User: The target is UPF0102 protein BWY60_00855, from the Terrabacteria group.

Target sequence, possibly a single domain: MKTSAKLLGTIGEQKSCDYLTEDGYEILEKNYRCKFGEIDIIAKKGGLIIFIEVKTRSKNNFCEPEESVNDFKIRHIRNCANYYIQQKELGDYEFNFDVISIIVKDKTMSLKHFRNCNI

Starting antibody Fv, numbered sequentially along each chain: VH: QVQLVQSGGEVKKPGASVKVSCKASGYNSKNYGISWVRQAPGQGLEWMGWILHINDKTNYEQKFQGRVTMTTDTSTGTAYMELRSLTSDDTAVYYCARLPAVPPGEEPDGTMDVWGQGTTVTVSS VL: DIQLTQSPDSLAVSLGERATINCKSSQSLYDSDKDLNYLAWYQQKPGQPPKLLIYWAEFRQSGVPDRFSGSGSGTDFTLTISSLQAEDVAVYYCQQSYSSPVTFGGGTKVDIK

Modelled complex:
């Protein structure tokens, strides 16, 4: 049975949250929207806050995160992140932009976390 | 290693209370809920309720409403379940189990991916 | 409350043969917004806690052998063990989380014939 786009999105978000919490992060937001765009996940670990783009695919062997995020989307993510930082008064934190890549194959998943990406 | 470690077994008299602890390790427990499930000897699984670490929000199965109190200590990653006014029908193994991670303001689906080892509670006169 | 009815209550299967367990829900467990069914399958061996095998009706939990598969949608669900192994002797439970209260099926005991 072919996995729908809706189901792929749900899988990617939940598995990313599970992975992040098992790596010691606290999930602050999921599907954060503001006037500048949307950020899939915002998480915190110690003095570091990460803004995460989740890429979920079926039947792919490899994710190319840099090639899958264009300049227009990068600017929206950055603007949305800056807005979040201001609204939550998080100026004392360090910030990274990360990508989590998930491949769904044969009703199982693999996950790769790309830290500190040039988005 | 993600794990849930429960307090040891207890023997109680009818009318007493029992409080079972469930300590999480190997992950940040703040975004998770803990579900409590019991199993009487030779019987199936019975859901009792859940609690969320982040805001102490609870959801109790109606059968236990008024007799059960679930709490958390988020600083230690420990959840507690207290069952009062025990009878012999409460003799069971009590399990804690982890619910999926959720951000603040969301409720988890009830899938339970990590279970504690179980705590045997025996109620005898 | 959503009632789950498992069948059969017990099952004896020869080593290497297929075991099939059914779970029927009194209400649909399908979420059209997310395109998933809120049904899970658990394995419980004597003296052990339950272990998650399948979530969202069809997805295998990490570390679960690929001989375990889940299928179905709406009200009718199936757990299949394609080639029964000695270590698969256990009681199997379905569980719904579509609505509160969370409920379990009555269990299916699987033994080697």
């Amino acid at each position: 049975m072919k996995t729908s786009a809706k189901l792929l999105g749900t899988i990617g978000e939940q598995k990313s949250c599970d992975y992040l919490t098992e790596d010691g992060y606290e999930i602050l937001e999921k599907n954060y929207r503001c006037k500048f765009g949307e950020i899939d996940i915002i998480a915190k670990k110690g003095g570091l806050i990460i803004f995460i783009e989740v890429k979920t695919r079926s039947k792919n062997n490899f994710c190319e995160p840099e090639e899958s995020v264009n300049d227009f989307k990068i600017r929206h993510i950055r603007n949305c992140a800056n807005y979040y930082i201001q609204q939550k008064e998080l100026g004392d934190y360090e910030f990274n932009f990360d990508v989590i890549s998930i491949i769904v194959k044969d009703k199982t998943m693999s996950l790769k976390h790309f830290r500190n990406c040039n988005i | 290693q993600v794990q849930l470690v429960q307090s040891g077994g207890e023997v109680k008299k009818p009318g007493a209370s029992v409080k079972v602890s469930c300590k999480a390790s190997g992950y940040n427990s703040k975004n998770y809920g803990i579900s409590w499930v019991r199993q009487a000897p030779g019987q199936g699984l019975e859901w009792m309720g859940w609690i969320l670490h982040i805001n102490d929000k609870t959801n109790y199965e109606q059968k236990f409403q008024g007799r059960v109190t679930m709490t958390t200590d988020t600083s230690t990653g420990t959840a507690y379940m207290e069952l009062r006014s025990l009878t012999s029908d409460d003799t069971a193994v009590y399990y804690c189990a982890r619910l999926p991670a959720v951000p603040p303001g969301e409720e988890p689906d009830g899938t339970m991916d990590v279970w504690g080892q179980g705590t045997t509670v025996t109620v005898s006169s | 409350d959503i009632q789950l009815t498992q069948s059969p209550d017990s099952l004896a299967v020869s080593l290497g043969e297929r075991a099939t367990i059914n779970c029927k829900s009194s209400q649909s467990l399908y979420d059209s917004d997310k395109d998933l069914n809120y049904l899970a399958w658990y394995q419980q061996k004597p003296g052990q806690p339950p272990k998650l095998l399948i979530y969202w009706a069809e997805f295998r939990q990490s570390g679960v052998p690929d001989r375990f598969s889940g299928s179905g949608s709406g009200t009718d669900f199936t757990l299949t063990i394609s080639s029964l192994q000695a270590e698969d002797v256990a009681v199997y439970y379905c569980q719904q989380s579509y609505s509160s209260p969370v409920t379990f099926g009555g269990g299916t005991k699987v033994d080697i014939k």

Model: All structures and outcomes here are computed, so the verdicts reflect predicted interface scores and not measured affinities.

User: What does heavy H53P do?

Model: It is predicted to weaken binding, and the mutant cannot be placed reliably on the target. H53, in CDR-H2, has no lasting target contact, so no lost interaction explains this. Proline may distort the loop's backbone.

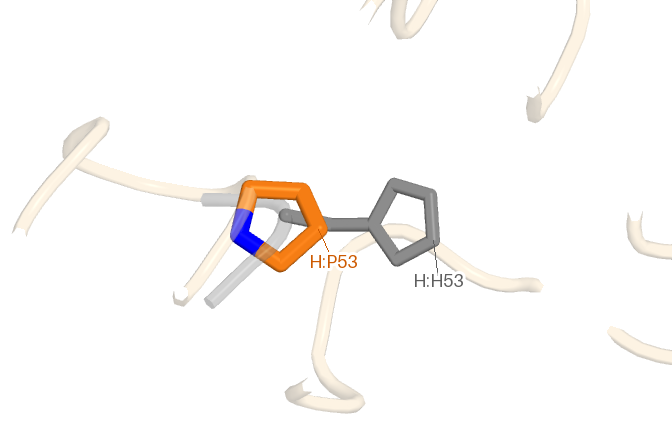
Heavy H53P, with the old side chain gray and the new one orange; target residues, blue in these close-ups, are too distant to appear here. The close-ups each come from a single predicted structure, whose polar contacts are dashed; a bond that most other predictions lack is treated as absent in the text.

User: And heavy P100F, in CDR-H3?

Model: A large predicted loss. P100 only grazes target Q14 and D18, and with phenylalanine the binding geometry becomes uncertain. The site may lack room for the ring, or the loop may depend on proline's rigidity.

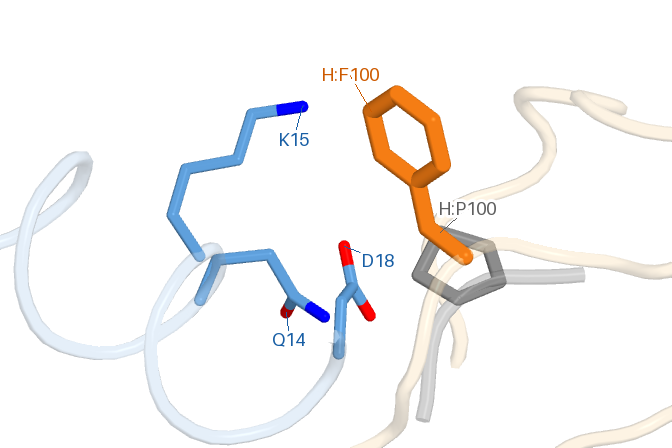
Heavy P100F, overlaid on the earlier design's pose, beside target Q14, K15 and D18.

User: How does heavy R98F fare?

Model: The modelled interaction gets much weaker. R98, at the base of CDR-H3, forms a salt bridge with target E22. Phenylalanine has no charge to offer that glutamate, a plausible reason why no dependable complex emerges.

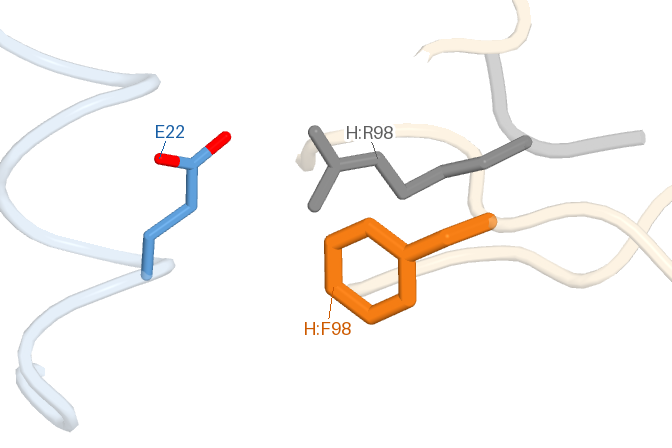
Heavy R98F beside target E22.

User: What about heavy P100R?

Model: It is expected to hurt badly. Arginine could in principle pair with target D18, which the proline brushes, yet the mutant finds no convincing placement. Size or backbone shape probably matters more than charge here.

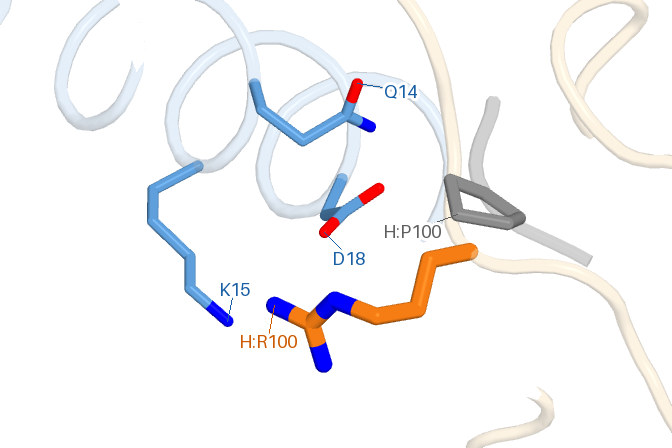
Heavy P100R, overlaid on the earlier design's pose, beside target Q14, K15 and D18.

User: What happens with light L36A, in CDR-L1?

Model: It is predicted to strengthen binding and becomes the working design. Leucine rests against target L7 and T10, whereas alanine only skims L7. Light W56 now reaches target L7, and hydrogen bonds form from heavy Y32 to target D18 and light Q61 to target K15. Some contacts disappear, including heavy E106's salt bridge with target K30. The smaller side chain may let the antibody settle differently against the helix.

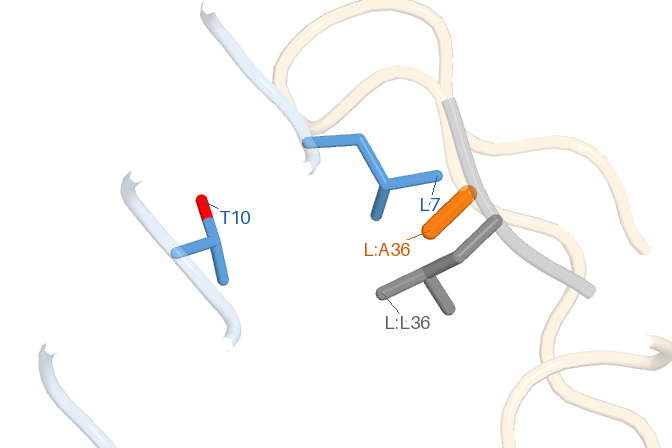
Light L36A beside target L7 and T10.

User: With that in place, what does heavy P100W do?

Model: This mutant is far inferior by the score. Proline's faint contact with target Q14 gives way to a complex that cannot be modelled reliably. As with phenylalanine and arginine, added bulk and lost rigidity are both possible causes.

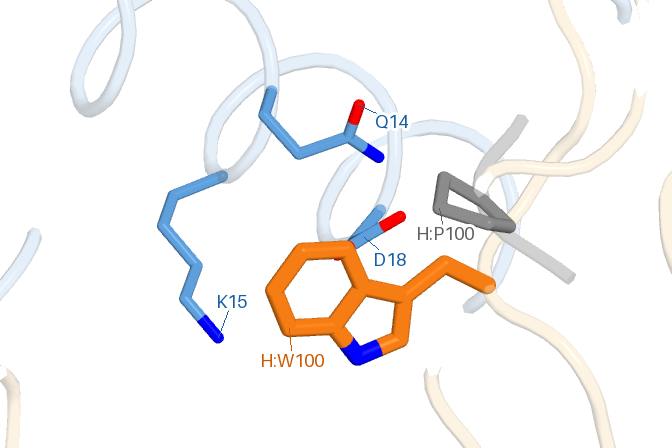
Heavy P100W beside target Q14, K15 and D18.

User: And heavy Y32R, in CDR-H1?

Model: A large predicted gain, so it joins light L36A in the working design. Tyrosine hydrogen-bonds to target D18 and T21. Arginine keeps the T21 bond, reaches the D18 backbone and forms salt bridges with D18 and E22. Heavy A101 adds a backbone hydrogen bond to target D18, and heavy E106 recovers its bridge to target K30. A positive charge suits this acidic helix face, though the contacts alone do not reveal which change drives the gain.

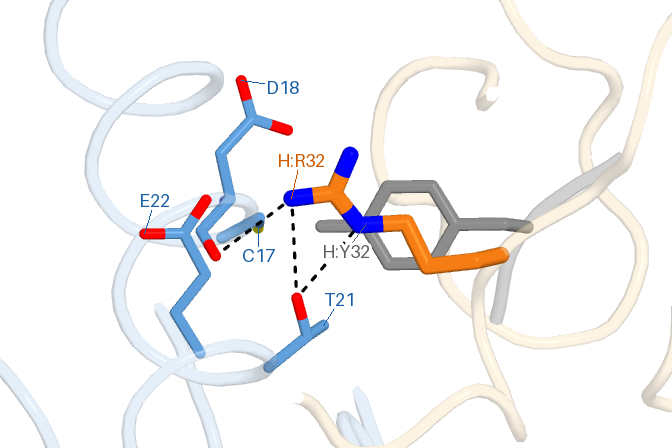
Heavy Y32R beside target C17, D18, T21 and E22.

User: What comes of heavy D109N?

Model: The prediction is essentially unchanged, so the working design stays. Neither side chain at this CDR-H3 position holds a target contact. Heavy P103 and P104 pick up contacts with target E29 and L28, without evident benefit.

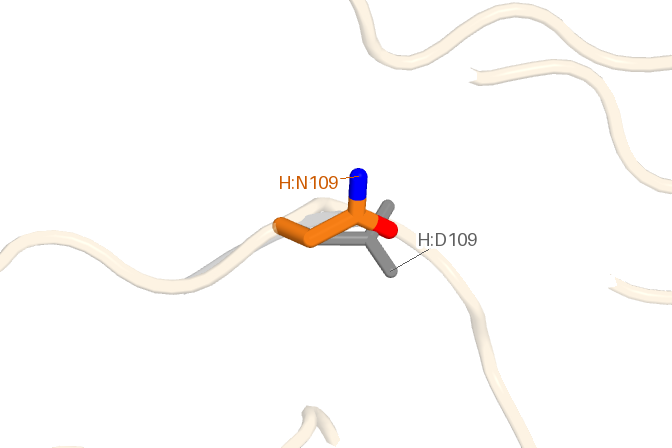
Heavy D109N, with no target residue near enough to draw.

User: How about light Y55F, in the framework?

Model: It ties with the working design by the score and is not kept. Tyrosine lies against target K15, while phenylalanine also touches I11 and M109. The hydroxyl seems dispensable, and the extra hydrophobic contact brings no clear advantage.

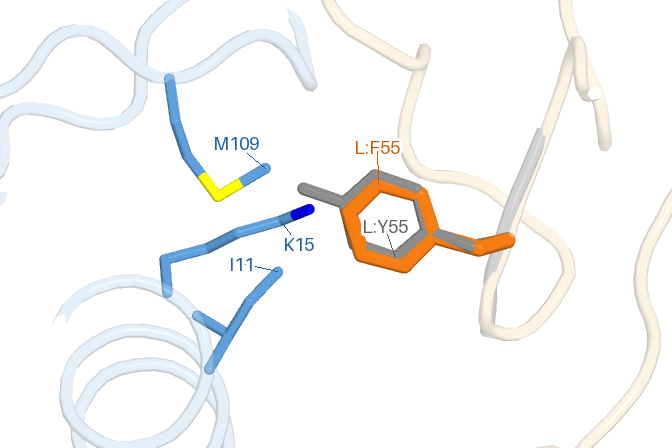
Light Y55F beside target I11, K15 and M109.

User: What does heavy K30R do in CDR-H1?

Model: The modelled interaction holds steady, so lysine stays. Both side chains lie along target E26, in a strand, and form a salt bridge with it. Either positive group appears to serve.

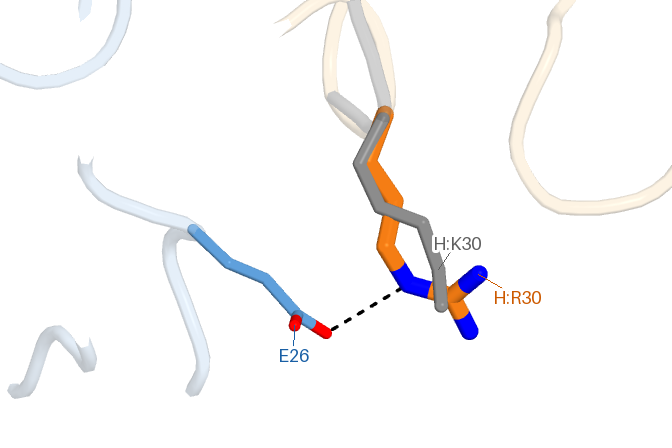
Heavy K30R beside target E26.

User: And light Y55S?

Model: It is expected neither to help nor to hurt, and tyrosine remains. Serine gives up the contact with target K15 and makes no stable one of its own. Together with the phenylalanine result, this suggests the ring contributes little.

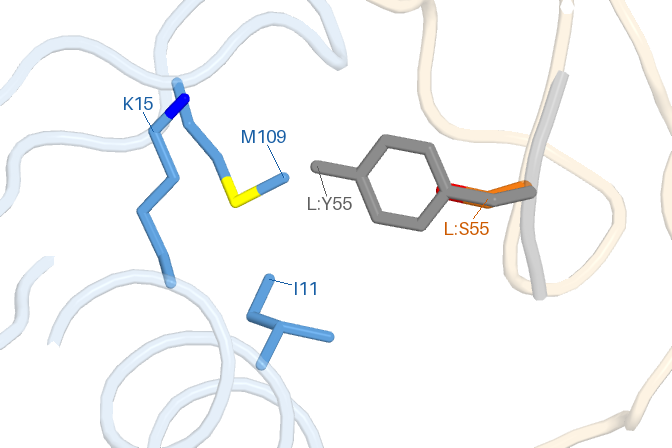
Light Y55S beside target I11, K15 and M109.

User: What about heavy Y27F, in CDR-H1?

Model: Predicted binding is about the same, and the replacement is set aside. Either ring leans on target E22, so the hydroxyl looks unnecessary. Heavy R32 loses its salt bridge to E22 without apparent cost, hinting that this bridge is not essential.

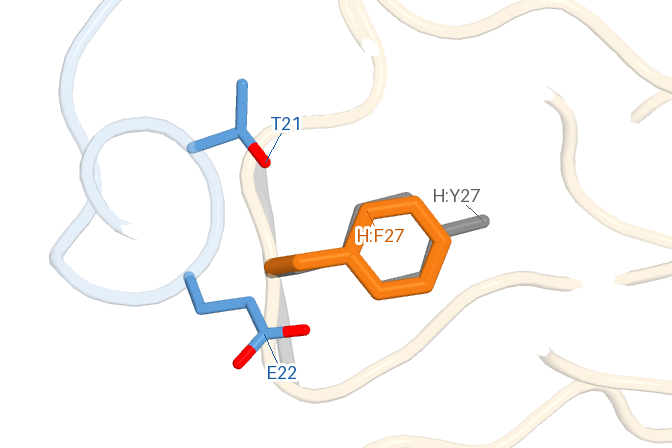
Heavy Y27F beside target T21 and E22.

User: How does light E58V fare, in CDR-L2?

Model: There is no appreciable predicted change, so glutamate stays. Its salt bridge with K107, in a target loop, becomes a nonpolar contact between valine and that lysine. The new packing may compensate, or the bridge may be worth little.

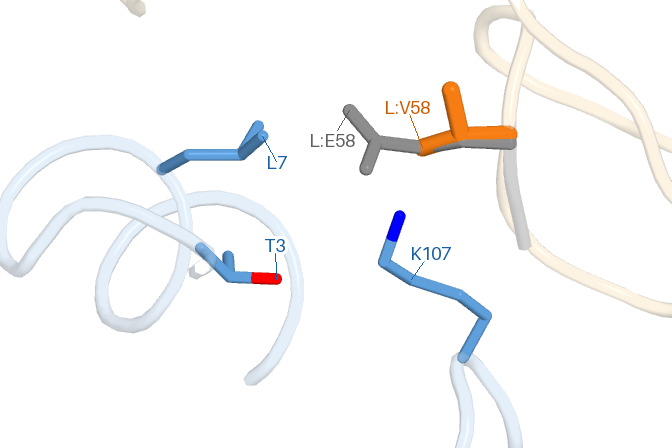
Light E58V beside target T3, L7 and K107.

User: What happens with heavy R98Y?

Model: It is predicted to weaken binding sharply, so arginine stays. The salt bridge to target E22 is lost, and the mutant has no trustworthy placement. Adding a hydroxyl to the ring does not stand in for arginine, which suggests a need for its charge or flexible shape.

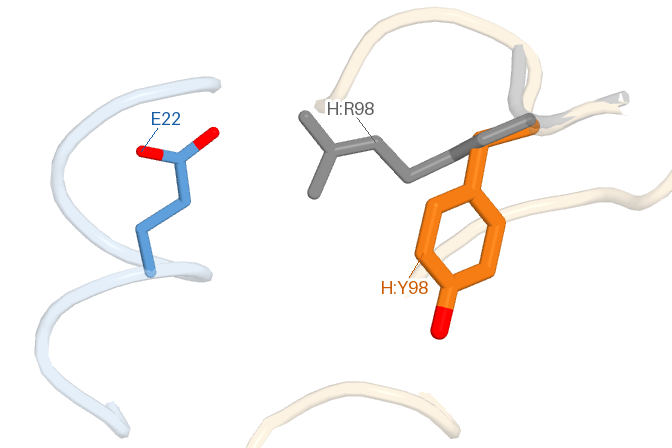
Heavy R98Y, overlaid on the earlier design's pose, beside target E22.

User: And light S32Q, in CDR-L1?

Model: The score is level, and serine is retained. Both residues hydrogen-bond to target K6 through their own backbone, so the side chain probably matters little. Light F59 gains a contact with target V104, while heavy K30 loses its bridge to target E26.

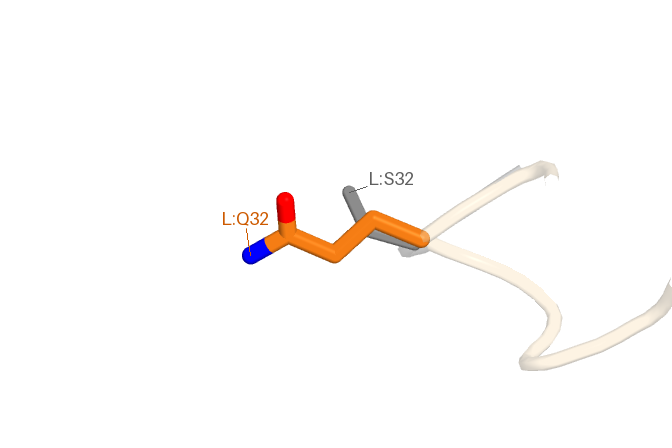
Light S32Q, with no target residue near enough to draw.

User: What does heavy R32H do?

Model: The modelled interaction is about as strong as before, and the working design keeps arginine. Histidine still touches and hydrogen-bonds to target T21, but lacks the salt bridges to D18 and E22. Those bridges therefore seem insufficient to explain arginine's advantage over tyrosine. Removing the bulky phenol ring while keeping the T21 bond may matter more.

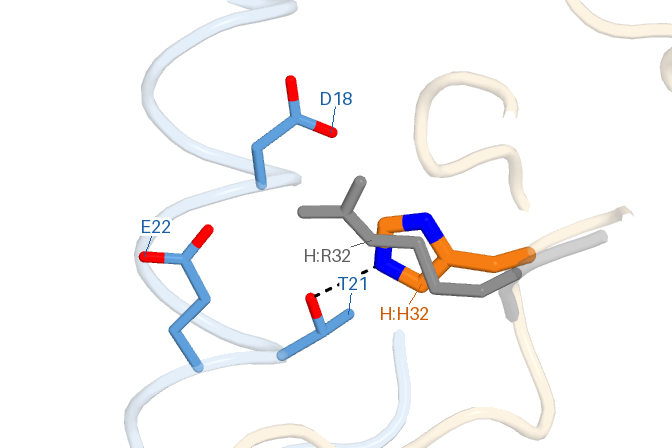
Heavy R32H beside target D18, T21 and E22.

User: Which design is best overall?

Model: The one carrying light L36A+heavy Y32R, which is far superior to the start by the score and has a confidently modelled interface.

Final sequence: VH: QVQLVQSGGEVKKPGASVKVSCKASGYNSKNRGISWVRQAPGQGLEWMGWILHINDKTNYEQKFQGRVTMTTDTSTGTAYMELRSLTSDDTAVYYCARLPAVPPGEEPDGTMDVWGQGTTVTVSS VL: DIQLTQSPDSLAVSLGERATINCKSSQSLYDSDKDANYLAWYQQKPGQPPKLLIYWAEFRQSGVPDRFSGSGSGTDFTLTISSLQAEDVAVYYCQQSYSSPVTFGGGTKVDIK

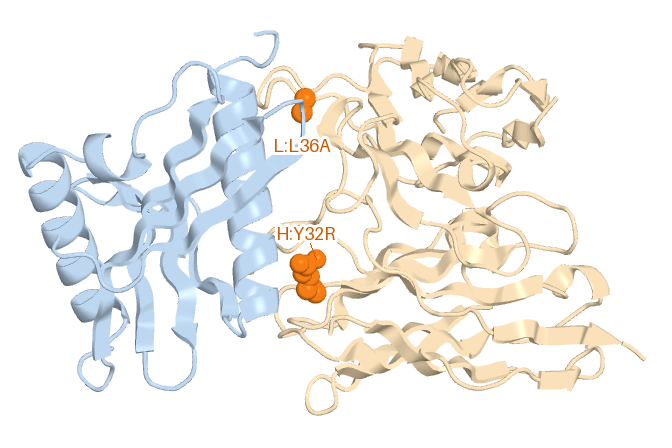
The final complex, with the target pale blue, the antibody pale orange and the side chains that differ from the start as orange spheres.

User: What does this target want from a binder?

Model: The predictions favor close complementarity to the helix bearing target Q14, D18, T21 and E22. That means arginine at heavy 98 facing E22, proline at heavy 100, and arginine or histidine at heavy 32, hydrogen-bonded to T21. Near target L7 and T10, they prefer a small alanine to leucine at light 36.

Light W56 and F59 cover target L7 and I11, heavy N28 and N31 bond to the target backbone, and light R60 engages target D106 to T108. These look supportive, though no replacement tests them. Heavy 27, 30 and 109 and light 32, 55 and 58 tolerate the replacements tried.

The predictions argue against aromatic rings at heavy 98, large side chains at heavy 100 and proline at heavy 53.